Reshaping a minibinder's interface with Kangiella SixA

A surface that mixes greasy side chains with carboxylates poses two problems at once. Nonpolar groups gain from being covered, while charged groups pay a price for losing water unless they find new partners. The target here, the phosphohistidine phosphatase SixA from Kangiella, presents such a site, with tyrosine, methionine, proline and leucine lying among acidic residues.

Target sequence: MRHGDAPYINGERQISETGHQQIKQMTRWFAEYLLKHETKLDTLLVSPVLRAQQTADTFEETLSSLVDYRWQRQTESLLSSESDPDMTIPYVEEATEGTTMLISHMPLVSHLWAGWLRGESQYFPTAAIGSLVFNKMNQSARKVSFHTPE

Starting minibinder, 92 residues long: SYERHIRVAVRAAARLAARELERAGGVDELRVTFPVPVLDDNGKPHILELDIDVRRRRADGGRLAIYDFDVTVRDEKGNTRKYKEHLEFYLN

The predicted pose of the binder on its target:
């Protein structure tokens, strides 16, 4: 997931009211997506950058109101916008089990997507969620969906 | 925890080192170094230097690739931690 709309507010990039509504809408979609695929959220990995942390806060608040299960949230430096996707990819693969949400930035999320899908490029609008299934046995991924706020 | 994040980083870097060994071609051992940012328990970032010695061998008539890793993790103060890792893959 890319962070929500984040203009400068008081000299700092922060989630706007529009950004919070994007995240709430996308989180409602994500809860239905998990139900449809008969799974739950196990792990939430979040960039340390303020706008990603604020996205995670609204995401968690919204999801907690829709579901009765719990997940583990961790802040990961390798999800920051300046990270090398060649290190981030294997790190995320080792750091996760089950269904995992990543909250990060463009262009990194696009590079992670392309890395797992073997070169398929995708632009991520703010709050967009790209989902894929990673097969650890053959180290392959397939695209499941790509969803954007209205 | 910080120790858990370091172990995750070690395993991730080992997989990347194995990829670099295969990319180099024609060698069975490679030494590589990766800088990896890791947060401590207080959310403070540390840039760790991961020095990895990766060795490959084959078994089962060449169908099984076996990787052994010696990893030295060095912090900004020069303190070190040592890890051993092991990976096996069947090749098509």
């Amino acid at each position: 997931m890319r962070h929500g709309d984040a203009p400068y507010i008081n000299g700092e990039r922060q989630i706007s009211e529009t950004g919070h509504q994007q995240i709430k809408q996308m989180t409602r979609w994500f809860a239905e997506y998990l139900l449809k695929h008969e799974t739950k959220l196990d792990t939430l990995l979040v960039s340390p950058v303020l706008r990603a942390q604020q996205t995670a806060d609204t995401f968690e608040e919204t999801l907690s109101s829709l579901v009765d299960y719990r997940w583990q949230r961790q802040t990961e430096s390798l999800l920051s916008s300046e990270s090398d996707p060649d290190m981030t990819i294997p790190y995320v693969e080792e750091a996760t089990e089950g269904t995992t949400m990543l909250i990060s930035h463009m262009p990194l999320v696009s590079h992670l997507w392309a890395g797992w899908l073997r070169g398929e490029s995708q632009y991520f609008p703010t709050a967009a969620i790209g989902s894929l299934v990673f097969n650890k046995m053959n180290q392959s991924a397939r695209k499941v969906s790509f969803h954007t706020p209205e | 925890s910080y120790e858990r994040h370091i172990r995750v980083a070690v395993r991730a870097a080992a997989r990347l080192a194995a990829r670099e060994l295969e990319r180099a071609g024609g060698v069975d051992e490679l030494r590589v170094t990766f800088p990896v940012p890791v947060l401590d328990d207080n959310g403070k970032p540390h840039i760790l230097e991961l020095d990895i010695d990766v060795r490959r061998r084959r078994a089962d008539g060449g169908r099984l690739a076996i990787y052994d890793f010696d990893v030295t993790v060095r912090d900004e103060k020069g303190n070190t931690r040592k890890y051993k890792e092991h990976l096996e893959f069947y090749l098509n």

No experiment stands behind the structures or binding outcomes described here; all are computed predictions.

At the start, the binder's first helix lies across target M87, P90, Y91, E93, E94 and A95, while its first strand meets target T75, S77, L78 and M87. Each variant is made from the best design so far, called the parent, and is compared with it.

Variant 1. V8Y puts an aromatic ring in the binder's first helix, where valine rests against target Y91, E94 and A95. The substitution appears inconsequential for predicted binding, and the parent is kept. Tyrosine touches the same residues, while binder L16 gains contact with target P90 and binder R19 pairs with target D86. Position 8 seems to have room for a larger side chain here, but added contacts need not make a better design.

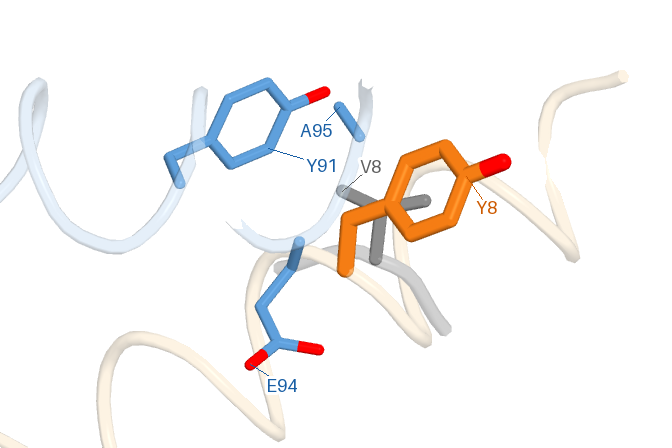
V8Y beside target Y91, E94 and A95, with the old side chain in gray, the new one in orange and target residues in blue. Only one of the repeated predictions is pictured each time, with dashes for its possible hydrogen bonds; a bond that most other predictions lack is treated as absent in the text.

Variant 2. A9W+P37Q replaces a helix alanine that lies against target Y91 and a first-strand proline that sits on target S77 and L78. Per the model, the pair probably impairs recognition of the target severely, and it is dropped. The binder can no longer be placed with confidence. Tryptophan may crowd Y91, or glutamine may lack proline's compact fit, but the two effects cannot be separated.

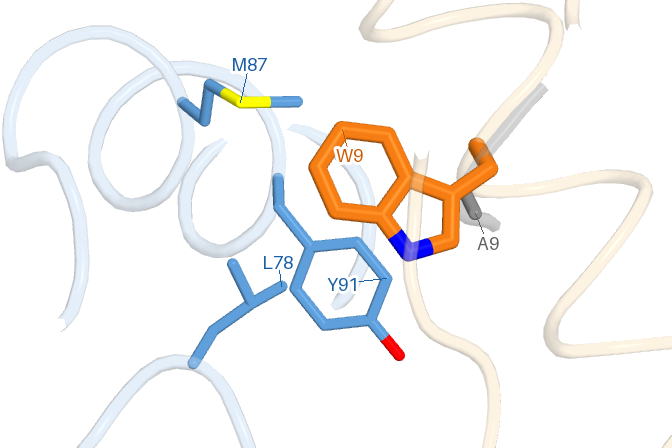
A9W with target L78, M87 and Y91.

Variant 3. A12S adds a hydroxyl to a helix alanine nestled against target P90 and Y91. This variant is predicted to bind far less avidly than the parent, so alanine stays. No reliable bound arrangement emerges. A plausible reason is that the hydroxyl must shed water between two rings without gaining a hydrogen bond, which can make even one added atom costly.

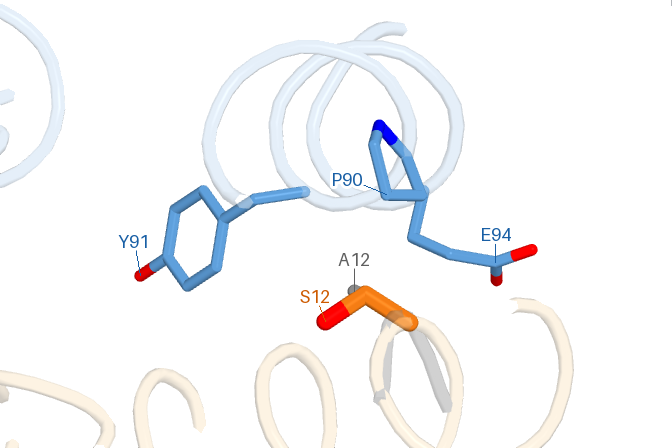
A12S with target P90, Y91 and E94.

Variant 4. L48V+H86R alters the binder's second and fourth strands, at positions with no lasting target contact. When introduced into this binder, the pair has essentially no effect on computed binding and is not retained. Neither new side chain engages the target, which probably explains the indifference.

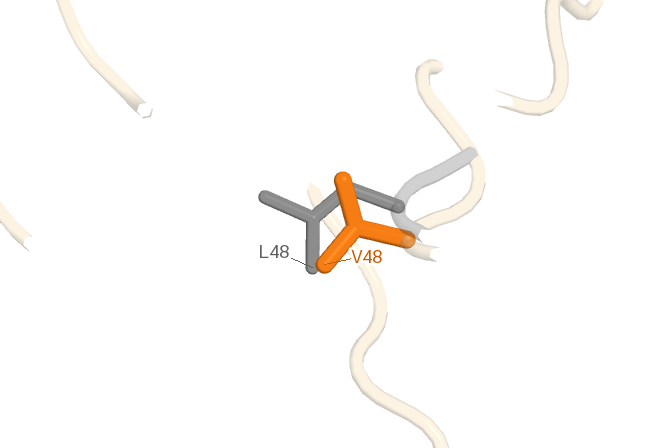
L48V, with no target residue near enough to be drawn.

Variant 5. A9R places a long, charged side chain where the binder's alanine meets target Y91. The substitution appears highly detrimental to predicted binding and is discarded. The model finds no convincing complex. Both variants that enlarge position 9 fare badly, suggesting that the helix approaches too closely here to admit bulk, even with a charge that complements the acidic site.

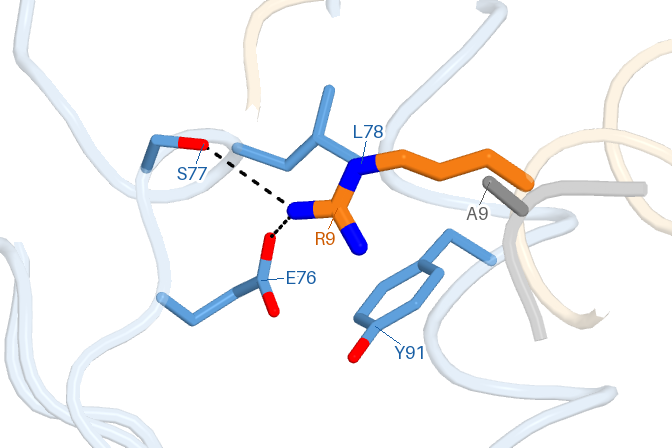
A9R with target E76, S77, L78 and Y91.

Variant 6. R15K exchanges one cation for another in the helix, where arginine lies against target E93 and E94 and forms salt bridges with both. Per the model, R15K probably enhances recognition of the target greatly, and this variant becomes the parent. Lysine keeps both salt bridges, settles against target P90 and donates a hydrogen bond to target Q139. Binder R19 also gains a salt bridge to target E93. Lysine's compact ammonium tip may fit among these partners more easily than arginine's broad, flat guanidinium, so equal charge does not make two residues interchangeable.

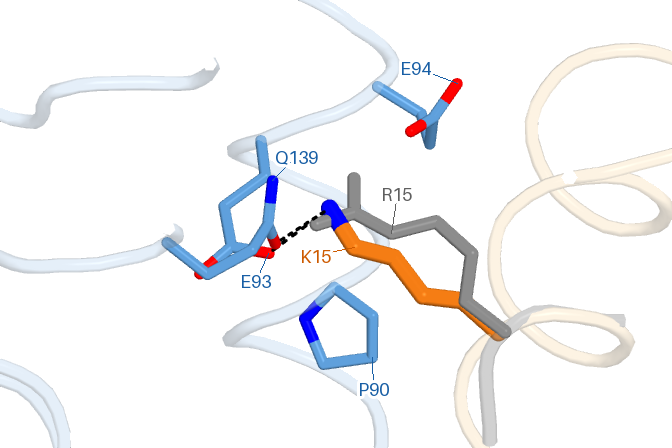
R15K with target P90, E93, E94 and Q139.

Variant 7. A13L enlarges a helix alanine that touches target M87. The variant is expected to bind less avidly than the parent and is set aside. Despite its size, leucine only grazes M87. Binder V36 also loses contact with that methionine, and the links from binder K15 to target Q139 and from binder R19 to target E93 disappear. These scattered losses suggest that the extra bulk nudges the binder out of position.

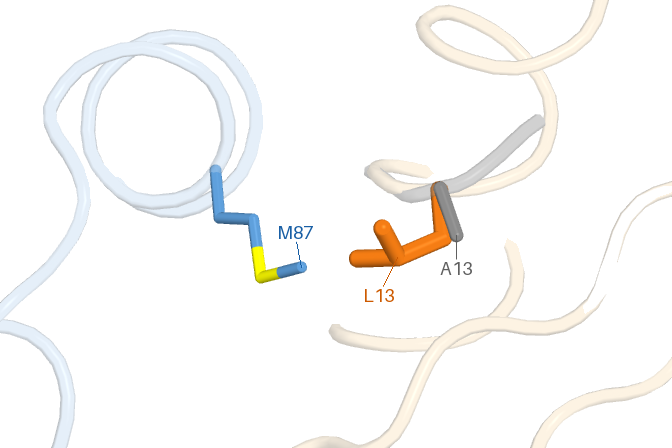
A13L with target M87.

Variant 8. H5R+V8I changes two helix residues: a histidine that only brushes target T75, E76 and Y91, and the valine against target Y91, E94 and A95. When introduced into this binder, the pair improves modelled binding, and both substitutions join R15K in the parent. Arginine forms a salt bridge with target E76 and hydrogen bonds to target Q74 and the T75 backbone. Isoleucine keeps valine's partners. The new polar network is an attractive explanation, but isoleucine may also fill its space better, and neither substitution is tested alone.

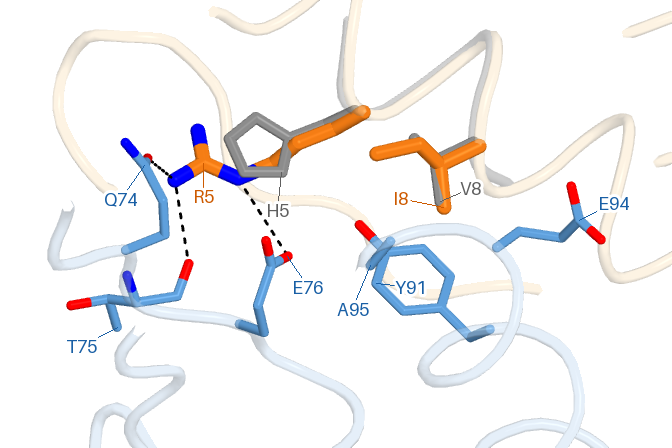
H5R+V8I with target Q74, T75, E76, Y91, E94 and A95.

Variant 9. P45V replaces a second-strand proline that lightly touches target S77. The substitution appears inconsequential for predicted binding, and the parent stands. Valine's contact is just as marginal, while binder P37 trades its packing against target S77 for a backbone hydrogen bond to it. Position 45 is probably too peripheral for this exchange to matter.

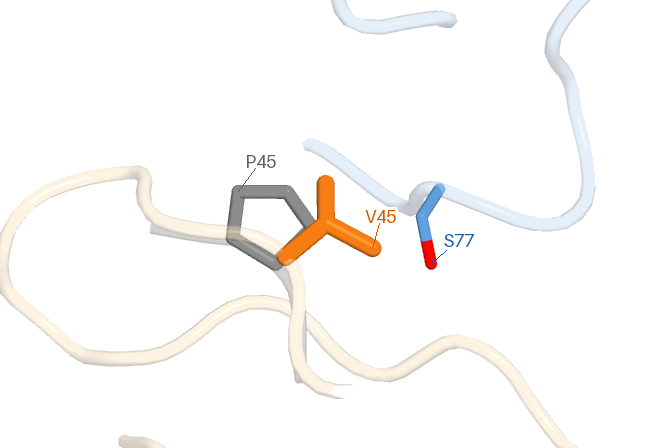
P45V with target S77.

Variant 10. G43D+D53H adds one carboxylate and removes another in the binder's second strand, where neither original residue has a stable target contact. Per the model, the pair probably leaves recognition of the target intact, and it is not carried forward. Binder D43 skims target T75, and H53 remains unengaged. Binder L39 gains contact with target E76, but binder R5 loses its hydrogen bond to target Q74 and binder F89 leaves target Q139. These shifts may be minor or may offset one another.

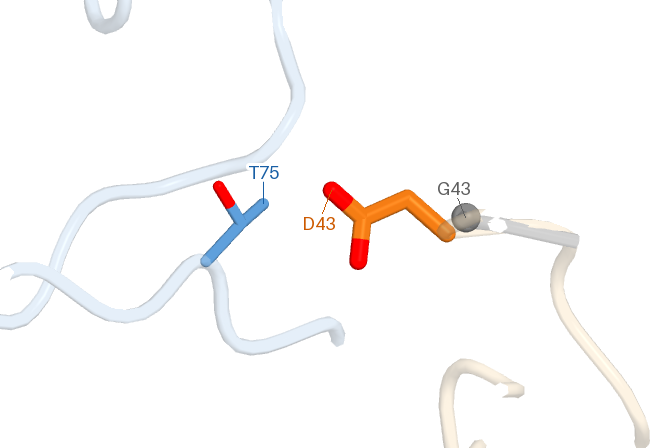
G43D with target T75.

Variant 11. D53H now comes alone, replacing a binder aspartate that has no steady partner on the target. The variant is predicted to bind about as well as the parent, which stays in place. Histidine finds no partner either. The contact between binder F89 and target Q139 is again lost, suggesting that it contributes little.

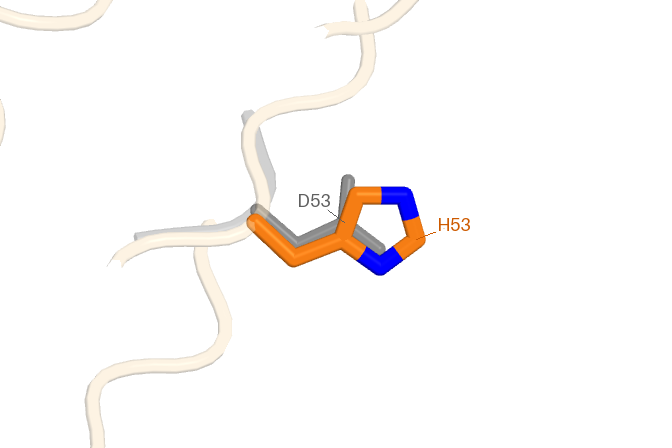
D53H, with no target residue close enough to show.

Variant 12. R11D+R19Q reverses one helix charge and neutralizes another. In the parent, R11 lies along target E94 and forms a salt bridge with it, while R19 pairs with target E93. When introduced into this binder, the substitutions sharply impair predicted binding, so both arginines stay. The complex is too uncertain for contacts to be assigned. Removing both salt bridges and setting aspartate near a glutamate probably spoils the charge match, although each substitution's share is unknown.

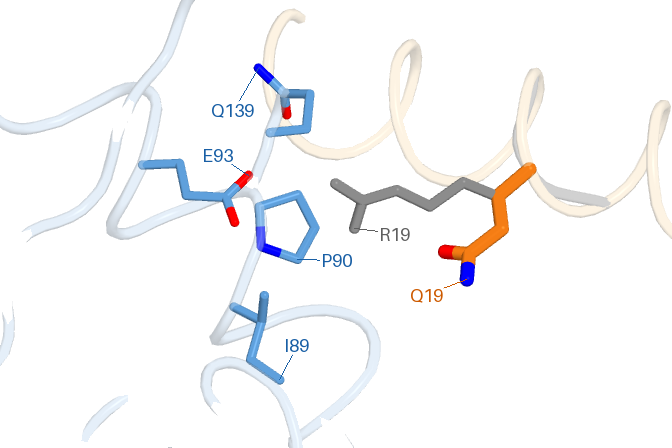
R19Q, with the variant overlaid on the parent's pose, near target I89, P90, E93 and Q139.

Variant 13. P37W puts a large indole where the binder's proline fits against target S77 and L78. The substitution appears detrimental to computed binding and is not kept. W37 makes a backbone hydrogen bond to target S77 but loses proline's packing on both residues. Variant 9 tolerates a similar trade at S77, so the cost may lie in leaving target L78 or in giving up proline's backbone restraint.

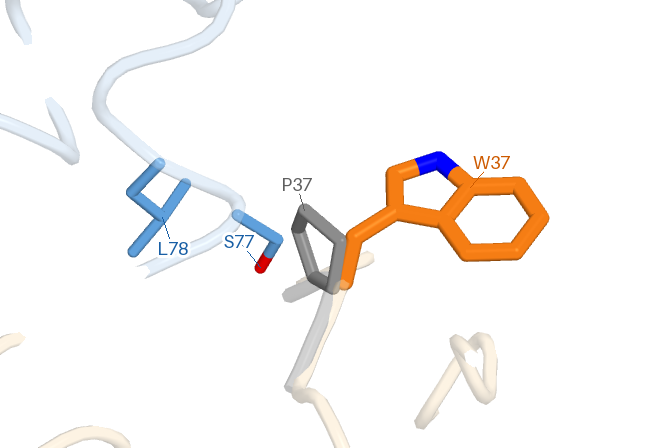
P37W with target S77 and L78.

Variant 14. A13R+L39T replaces a helix alanine that, in this parent, only grazes target M87, along with a first-strand leucine covering target T75 and S77. Per the model, the pair probably weakens recognition of the target drastically, and the parent is unchanged. No dependable placement is found. Arginine may crowd position 13, as leucine seems to, while the shorter, more polar threonine may cover less of the target. Either or both could be responsible.

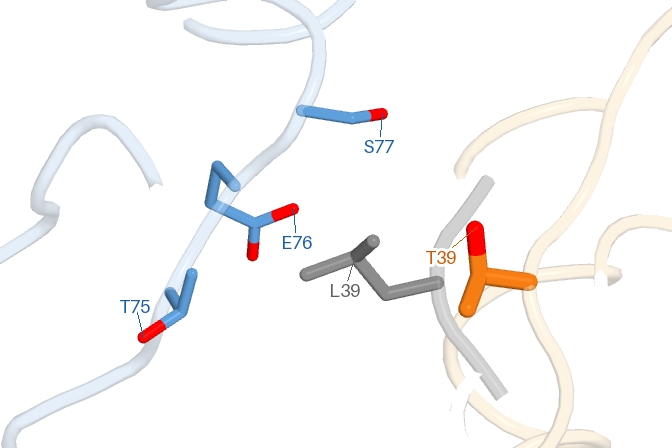
L39T with target T75, E76 and S77.

Variant 15. I8Y+P37I changes the binder's isoleucine against target Y91, E94 and A95 and its proline against target S77 and L78. The variant is expected to bind far less avidly than the parent and is dropped. Its bound geometry is unresolved. Tyrosine is tolerated in variant 1 and every variant lacking P37 loses ground, so suspicion falls on P37I. However, the parent now carries R5 and K15, and tyrosine may suit this setting less well.

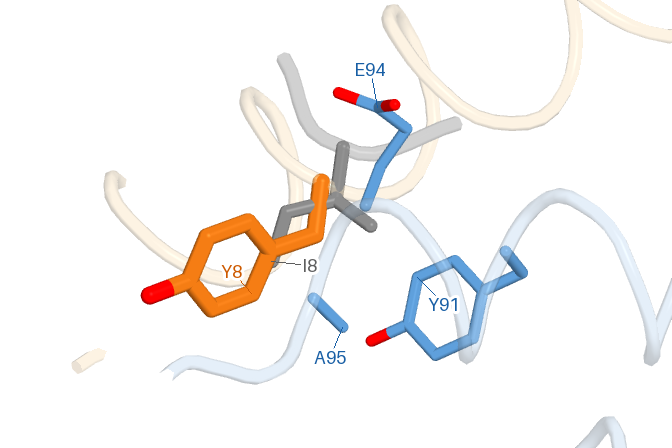
I8Y with target Y91, E94 and A95.

Variant 16. R5Q+R11M removes two positive charges from the binder's helix, where R5 engages target Q74, T75 and E76, and R11 pairs with target E94. When introduced into this binder, the pair impairs modelled binding and is not adopted. Glutamine only brushes target E76 and Y91, and methionine lies against target E94 without a salt bridge. Binder R4 picks up a salt bridge to target E76, while binder L39 and F89 lose contact with target S77 and Q139, respectively. The new ion pair apparently cannot make up for what is lost, though neither substitution can be blamed alone.

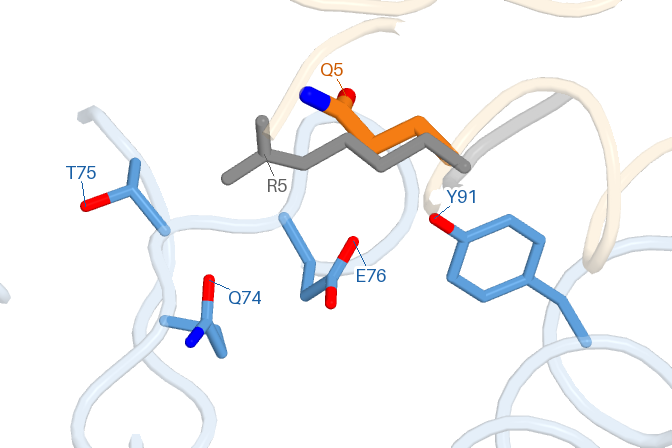
R5Q with target Q74, T75, E76 and Y91.

The best design overall is variant 8, which carries H5R+V8I+R15K. It is predicted to bind far better than the starting design, and its interface is modelled with confidence.

Final sequence: SYERRIRIAVRAAAKLAARELERAGGVDELRVTFPVPVLDDNGKPHILELDIDVRRRRADGGRLAIYDFDVTVRDEKGNTRKYKEHLEFYLN

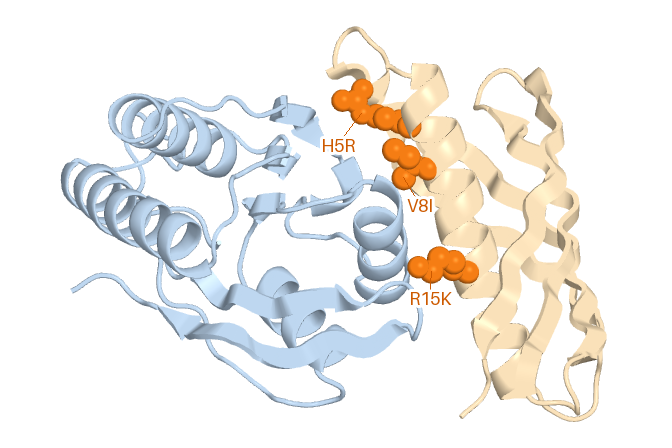
The whole final complex, with the target in pale blue, the binder in pale orange and side chains that differ from the start as orange spheres.

Against this target, the predictions favor a helix with a compact nonpolar face bordered by positive charges. Binder A9 and A12 lie against target Y91, with A12 also meeting P90, and both are best left as alanine, as is A13 near target M87. Binder position 8 takes a larger hydrophobic residue, isoleucine in the best design. Around this face, lysine is preferred to arginine at position 15, where it reaches target E93, E94 and Q139 and gives the clearest predicted gain. Arginines at binder positions 5, 11 and 19 pair with target E76, E94 and E93, respectively, although their support comes from double substitutions.

On the binder's first strand, the predictions favor proline at position 37 against target S77 and L78. The best design also keeps L39 over target T75 and S77, and L16, F34 and V36 around target M87, though none of these is tested alone. The changes to avoid are bulk at binder positions 9 and 13, a hydroxyl at 12, replacement of P37, and loss of the positive charges facing the target's glutamates.